# Variants of an antibody Fv against a bacterial group-specific protein

Target, a bacterial group-specific protein: MKTLLKEHREWLNERKALLKSMEVNKNIYSVEDILISFMEFYHNVCNWYNTYQLPIIEIFQIEGSFYQSLRHDSSALLELYRRLLDFISEYNFNEPIEYVAVIDKRRVLVEEFANGEIKILKEIS

Starting Fv, with each chain numbered sequentially: VH: QVQLVQSGAEVKKPGASVKVSCKAFGYTFTNYGIHWVRQAPGQGLEWVGWIIPKFGYTRYAQKFQGRVTMTRDTSISTAYMELSRLRSDDTAVYYCARLLLFSVNAFKSWGQGTMVTVSS VL: DIQMTQSPSSVSASVGDRVTIACQASQYIDIYLNWYQQRPGKAPQLLIYKEDLLASGVPSRFSGSGSGTDFTLTINSLQPEDFATYYCQQSQGKPFTFGGGTKLEIK

Folding the sequences together gives this model.
């Protein structure tokens, strides 16, 4: 079974490596390259959290929207990107998260733990 | 164990302002939002707004927009709610509250409440 | 804003009785409904969240049911400590809104 928290952690780890590469190798990446990567990061995180009604989404959307004023400034974009990536990484994912999933064509409320274990709390009719 | 401790009762005249504090214990203050909920005497509960202490970002119910300001001091794990241009119908107990989990929008932890009385 | 309508506004019952309290949302809120108990002079206490999940330490005589727009809190075998006011609250969206309350009184 595919788990939300595990998939997001793996995707976030890949994103951390990409951001590190852009921070170290600034001469290689244009501001447009950085912007595209940031927008992909920003919109995917917003979609995940909005789909599952995670409370963090309001903060993330507000902070991230500042990219519009930074579109032409590579250093400022990288700083915003790093700040938001660190924020998501520091958000308390060590607590279980609760979300609605579809398992065997049934809507279920699940609790996912940091170690990737899943507990079905109930079926939703 | 999570605990929210609020400042003491206030008596104010119409047109004044009041600032209520909410000090947090037993958890990492910057990891959770602080919500404010009020209850007029003999009445139900009304959500006023919330603050996200890590960033200081706020959202207020439209009814209070322009009259309420929520702030925090992360160095002392304390949130504040200030309500200005007070009227008699602002007389209420004001609670701060915290969610059960960061992913669950249910108020598990509540302060003891702060009575704010607005009278001539 | 989502309006929450609670009924009845009060109910008289005896220890040992079964009581039901209704809550209706003005629009679809799926399972995002919470129930609180409030004793006089005290802060509200969470009883049930996400429609029917009991908060930690809440006795099993409390149960929730419903979904979408219509929800019910049930208290089986009332105890003396259950005489209080009960509120529903939607958590689908901000502003979070509460029902008007149901006062449960000793008959």
């Amino acid at each position: 079974m595919k788990t939300l928290l595990k998939e997001h952690r793996e995707w976030l780890n890949e994103r951390k490596a990409l951001l590190k590469s852009m921070e170290v190798n600034k001469n290689i990446y244009s501001v447009e390259d950085i912007l595209i990567s940031f927008m992909e990061f920003y919109h995917n995180v917003c979609n995940w959290y909005n789909t599952y009604q995670l409370p963090i989404i309001e903060i993330f959307q507000i902070e991230g929207s500042f990219y519009q004023s930074l579109r032409h400034d590579s250093s400022a974009l990288l700083e915003l990107y790093r700040r938001l990536l660190d924020f998501i990484s520091e958000y308390n994912f060590n607590e279980p998260i609760e979300y609605v999933a579809v398992i065997d064509k049934r809507r279920v409320l699940v609790e996912e733990f940091a170690n990737g274990e899943i507990k079905i709390l109930k079926e939703i009719s | 164990q999570v605990q929210l401790v609020q400042s003491g009762a206030e008596v104010k005249k119409p047109g004044a302002s009041v600032k209520v504090s909410c000090k947090a214990f037993g958890y990492t203050f910057t990891n959770y939002g602080i919500h404010w909920v009020r209850q007029a005497p003999g009445q139900g509960l009304e959500w006023v707004g919330w603050i996200i202490p890590k960033f200081g970002y706020t959202r207020y119910a439209q009814k209070f927009q322009g009259r309420v300001t929520m702030t925090r001091d992360t160095s002392i794990s304390t949130a504040y709610m200030e309500l200005s241009r007070l009227r008699s119908d602002d007389t209420a107990v004001y609670y701060c509250a915290r969610l059960l989990l960061f992913s669950v929008n249910a108020f598990k932890s509540w302060g003891q409440g702060t009575m704010v009385t607005v009278s001539s | 804003d989502i309006q929450m309508t609670q009924s009845p506004s009060s109910v008289s019952a005896s220890v040992g009785d079964r009581v039901t309290i209704a809550c209706q949302a003005s629009q679809y809120i799926d399972i995002y409904l919470n129930w609180y108990q409030q004793r006089p002079g005290k802060a509200p206490q969470l009883l049930i969240y996400k429609e029917d999940l009991l908060a930690s330490g809440v006795p099993s005589r409390f149960s929730g049911s419903g979904s979408g727009t219509d929800f019910t809190l049930t208290i089986n075998s009332l105890q003396p400590e259950d005489f209080a006011t009960y509120y529903c609250q939607q958590s689908q969206g901000k502003p979070f809104t509460f029902g008007g309350g149901t006062k449960l009184e000793i008959k």

None of these binders has been made or tested; all structures and binding effects are predictions.

## Heavy Y32N + light Q92Y

The model suggests that heavy Y32N + light Q92Y leaves affinity about where it was. Heavy Y32 lies against target E95 and hydrogen-bonds to it, while light Q92 hydrogen-bonds to target Q53. Neither replacement keeps a lasting contact, so the contacts do not explain the tie. The starting design remains the running best.

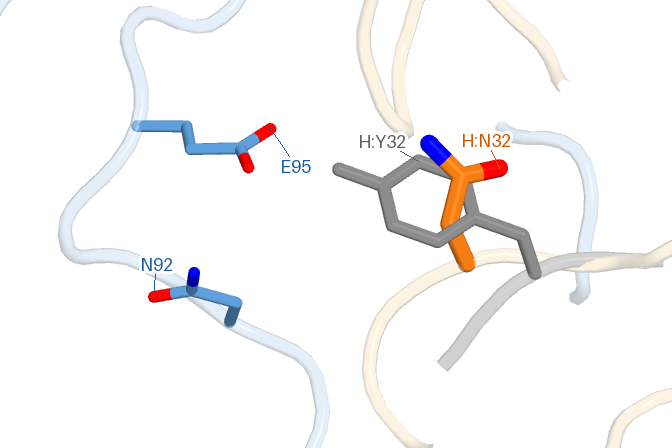
Heavy Y32N near target N92 and E95, with the old side chain gray, the new one orange and target residues blue. Only one of the repeated predictions is pictured each time, with dashes for its possible hydrogen bonds; the text goes by what most predictions agree on, which may be fewer bonds.

## Light Y32H

Should light Y32H be adopted, the target is expected to be held about as tightly. Histidine rests against target Q53 as tyrosine does and adds a hydrogen bond. Elsewhere, hydrogen bonds to target Y91 and E98 disappear, perhaps cancelling the gain. The change is not kept.

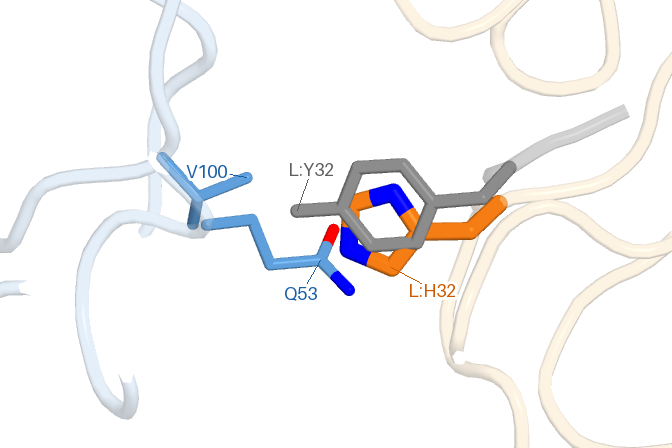
Light Y32H with target Q53 and V100.

## Heavy F102K + light D30W

The short version for heavy F102K + light D30W: likely worse binding. Heavy F102 nestles among target Y91, N92, E95 and I97, and light D30 forms a salt bridge with target R107. The mutant cannot be placed reliably, and losing either the ring or the negative charge could be responsible. Both changes are dropped.

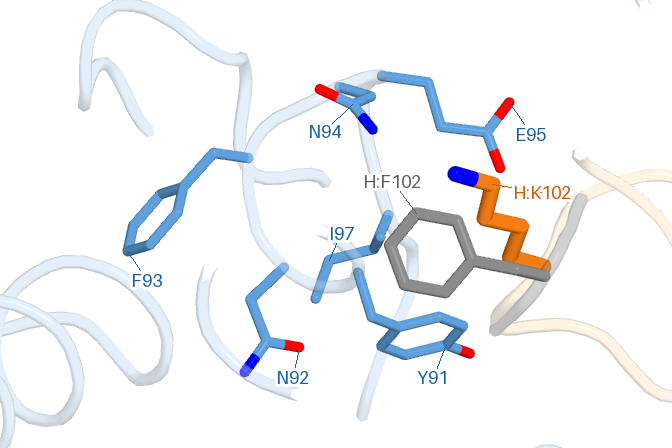
Heavy F102K with target Y91, N92, E95 and I97.

## Heavy I52K + heavy F102N

Following heavy I52K + heavy F102N, the complex is predicted to be about equally stable. Lysine gives up the isoleucine's contact with target I59. Asparagine covers less of the target than phenylalanine, but still touches target Y91 and keeps a backbone hydrogen bond to target E95. The ring therefore seems dispensable, though the running best is unchanged.

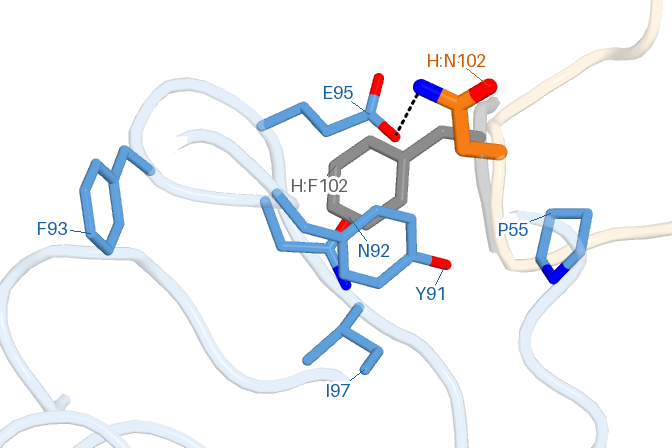
Heavy F102N with target Y91, E95 and I97.

## Heavy S103R

The model suggests that heavy S103R leaves affinity far lower than before. This CDR-H3 serine sits against target I97 and hydrogen-bonds to the backbone of target E98. Arginine yields no credible binding geometry, probably because it is too long for a site so near the target's main chain. It is discarded.

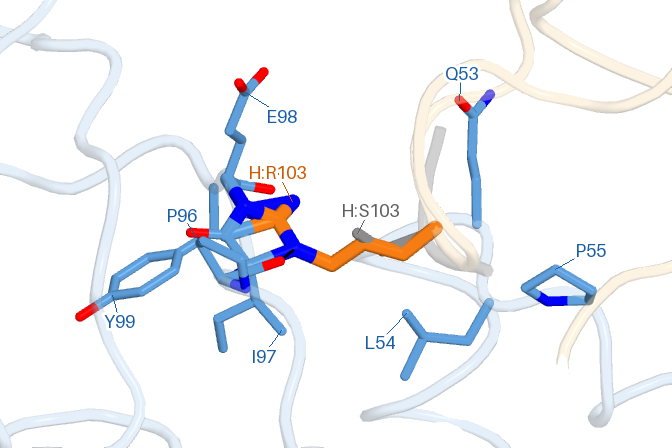
Heavy S103R with target L54, I97 and E98.

## Heavy S103N

With heavy S103N adopted, the target is predicted to be held more tightly. Asparagine retains the serine's contacts, adds a hydrogen bond to the backbone of target Y52 and reaches target L54. Its amide can both donate and accept hydrogen bonds, which suits bridging two stretches of backbone.

Light S91 also gains a backbone hydrogen bond to target Q53, while losses include the salt bridge from heavy K54 to target E90. This mutant becomes the running best.

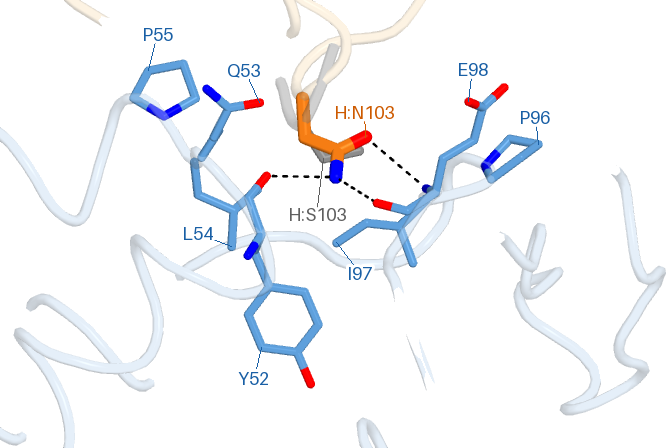
Heavy S103N with target Y52, L54, I97 and E98.

## Heavy F102P + heavy N105Y

In short, heavy F102P + heavy N105Y is predicted to bind better. Proline shrinks the phenylalanine's broad footprint to target E95 alone. Heavy N105 only grazes target Q53, whereas tyrosine lies against it and hydrogen-bonds to its backbone. Heavy N31 also engages target E95.

Proline may stiffen CDR-H3 while tyrosine extends its reach, but this mutant cannot separate their effects. Both changes are carried forward.

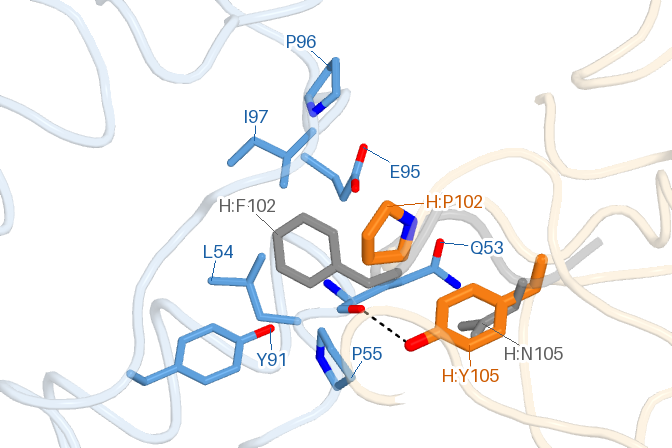
Heavy F102P + heavy N105Y with target Q53, P55 and E95.

## Light S91R

Following light S91R, the modelled complex is less stable. Arginine still hydrogen-bonds to target Q53, but the backbone hydrogen bonds that light S91 and Q92 make to that residue are lost, and heavy Y57 releases target E58. The larger side chain may disturb the fit of CDR-L3. Serine stays.

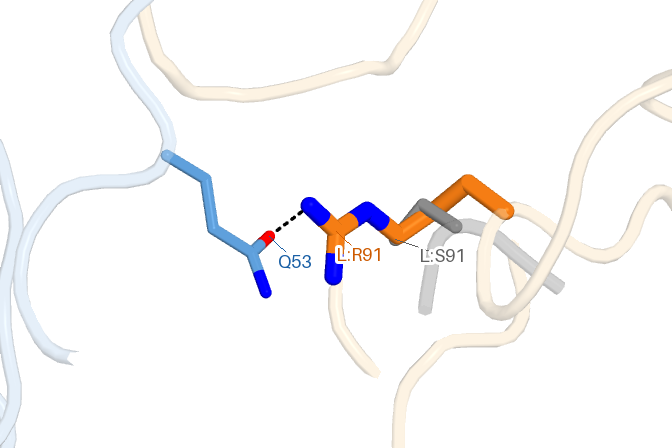
Light S91R with target Q53.

## Heavy Y105T

The model suggests that heavy Y105T lowers affinity. Threonine makes no lasting contact, apparently being too short to reach target Q53, and light S91 loses its bond to that residue too. This single change supports a contribution from the tyrosine itself, which is retained.

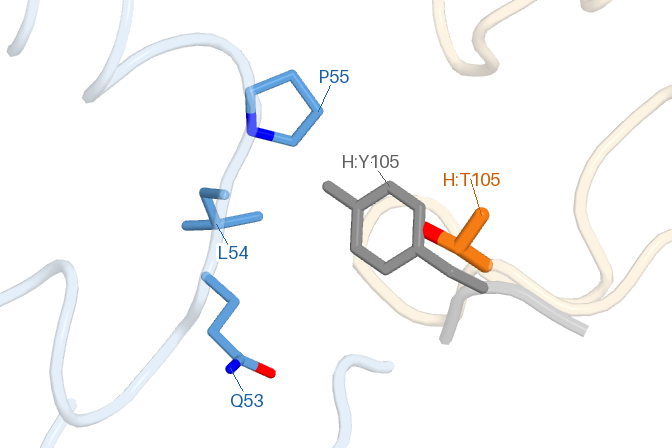
Heavy Y105T with target Q53, L54 and P55.

## Heavy P102R

Should heavy P102R be adopted, a weaker hold on the target is expected. Proline touches only target E95, while arginine lies against both target Y91 and E95 and hydrogen-bonds to their backbones. These added contacts do not explain the decline; a loss of loop rigidity might. The running best keeps proline.

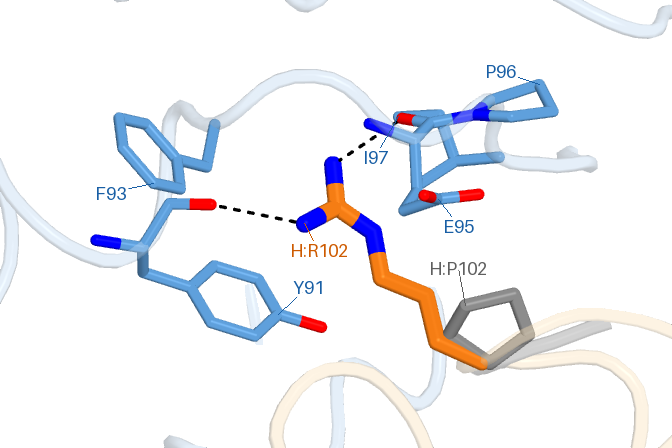
Heavy P102R with target Y91 and E95.

## Heavy P102L + light L53N

The short version for heavy P102L + light L53N: far worse predicted binding. In the running best, heavy P102 meets target E95 and light L53 leans on target L121 and K122. The mutant has no dependable placement. A looser CDR-H3, lost hydrophobic contact in CDR-L2, or both could be the cause, and neither change is kept.

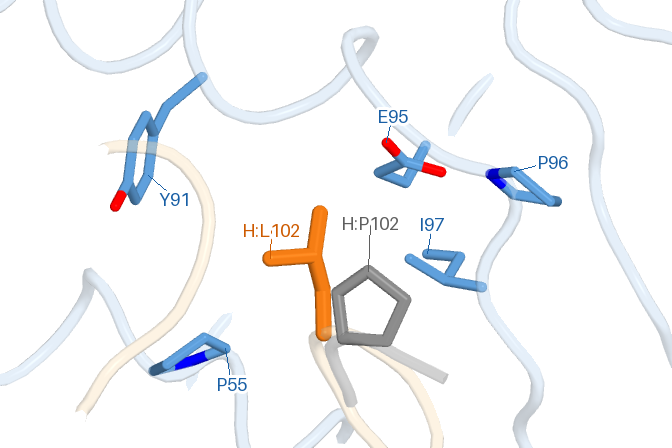
Heavy P102L with target Y91, E95 and P96.

## Heavy F55E

Following heavy F55E, the complex is computed to be more stable. This CDR-H2 phenylalanine touches target I56, I59 and F87. Glutamate keeps only the contact with target I59, which heavy I52 now touches again.

An acid is an unexpected match for a hydrophobic patch, and the contacts offer no clear explanation, although removing the ring may let the loop settle differently. This mutant is the new running best.

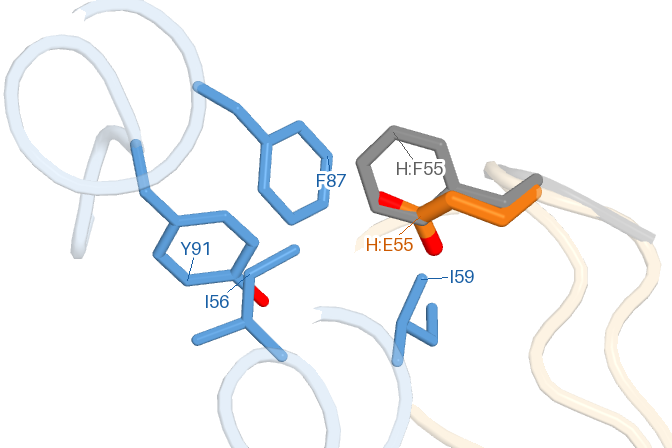
Heavy F55E with target I56, I59 and F87.

## Heavy Y57V

The model suggests that heavy Y57V leaves affinity roughly unchanged. Tyrosine rests on target I59 and I62, whereas valine meets target E58 and I59. Heavy W50 and I52 also gain contact with target E58, so one packing arrangement seems to substitute for another. The running best keeps tyrosine.

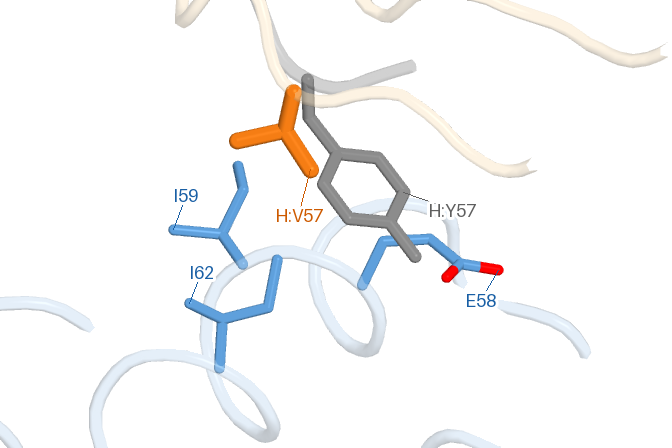
Heavy Y57V with target E58, I59 and I62.

## Heavy N103W

With heavy N103W adopted, the target is predicted to be held far more weakly. No convincing bound arrangement emerges. The bulky indole probably cannot fit beside target L54 and I97, or reproduce the asparagine's bridge between the backbones of target Y52 and E98. The change is rejected.

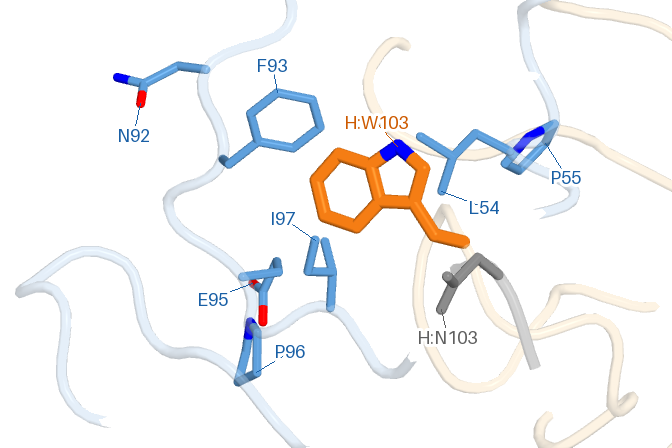
Heavy N103W with target L54, P55 and I97.

## Heavy V104K + light D52Q

In brief, expect far worse binding from heavy V104K + light D52Q. Heavy V104 sits against target E98, and light D52 forms a salt bridge with target K122. Lysine near a glutamate looks attractive, yet the mutant cannot be positioned with confidence. Crowding in CDR-H3 or the lost charge pair could be responsible. Both changes are set aside.

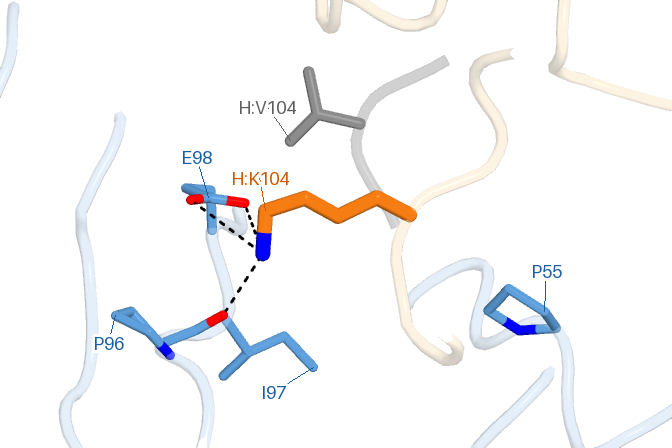
Heavy V104K with target P96, I97 and E98.

## Heavy N103S

Following heavy N103S, the predicted complex is far less stable. The restored serine touches target L54 but loses target I97 and both hydrogen bonds to the target backbone. Light-chain contacts with target Q53 and K122 also lapse, suggesting that asparagine helps seat the wider interface. Asparagine stays.

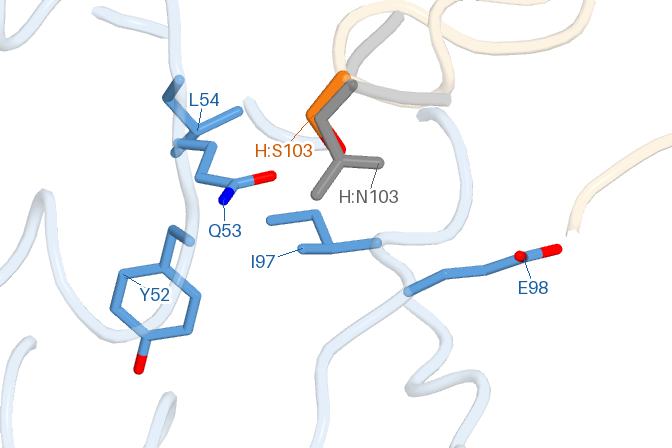
Heavy N103S with target Y52, L54, I97 and E98.

## Heavy Y32W + heavy N103D

The model suggests that heavy Y32W + heavy N103D leaves affinity far lower, with no trustworthy bound structure. Tryptophan may disrupt the tyrosine's hydrogen bond to target E95. Aspartate matches asparagine in size, but its charged side chain cannot donate hydrogen bonds to backbone carbonyls. Neither change can be blamed alone, and neither is carried forward.

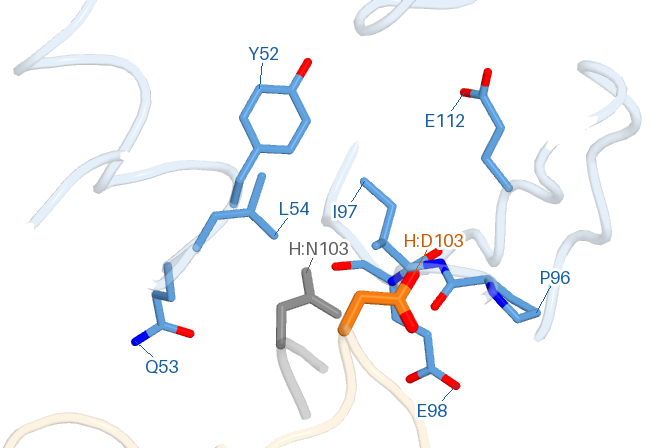
Heavy N103D, laid onto the earlier design's pose, with target Y52, L54, I97 and E98.

## The overall best design

The best design carries heavy F55E + heavy F102P + heavy S103N + heavy N105Y, with the light chain unchanged. It is predicted to bind far better than the start, and its interface is modelled with moderate confidence.

Final sequence: VH: QVQLVQSGAEVKKPGASVKVSCKAFGYTFTNYGIHWVRQAPGQGLEWVGWIIPKEGYTRYAQKFQGRVTMTRDTSISTAYMELSRLRSDDTAVYYCARLLLPNVYAFKSWGQGTMVTVSS VL: DIQMTQSPSSVSASVGDRVTIACQASQYIDIYLNWYQQRPGKAPQLLIYKEDLLASGVPSRFSGSGSGTDFTLTINSLQPEDFATYYCQQSQGKPFTFGGGTKLEIK

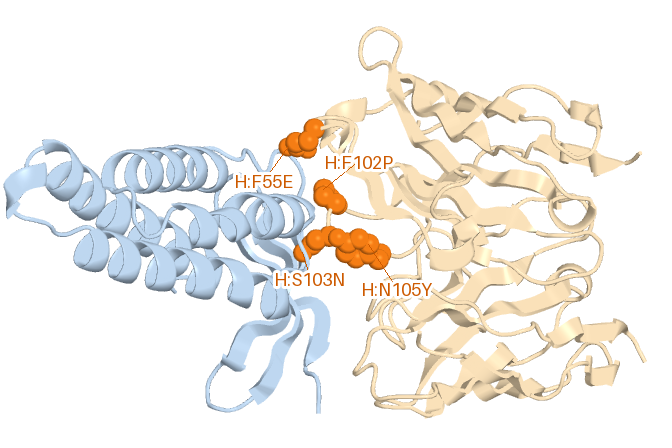
The whole final complex, with the target pale blue, the binder pale orange and side chains that differ from the start as orange spheres.

## What this target wants from a binder

The predictions most clearly favor asparagine at heavy 103, a compact amide linking the backbones of target Y52 and E98. Around it, they favor tyrosine at heavy 105 to reach target Q53, and proline over arginine at heavy 102. Heavy N31 and Y32 hydrogen-bond to target E95, and heavy V104 rests against target E98. In CDR-H2, glutamate is preferred to phenylalanine at heavy 55, while heavy 57 accepts tyrosine or valine beside target I59.

The modelled light chain supplies complementary charges: light D30 pairs with target R107, light E51 and D52 with target K122, light K50 with target E98, and light K94 with target E58. None of these is changed alone, so their individual worth is uncertain.

The predictions argue against serine or bulky residues at heavy 103, threonine at heavy 105 and arginine at light 91. Paired changes also counsel caution with aspartate at heavy 103, lysine at heavy 104, and removal of the light chain's acids or its L53. Overall, they favor side chains sized to meet the target's backbone over those that merely add contacts.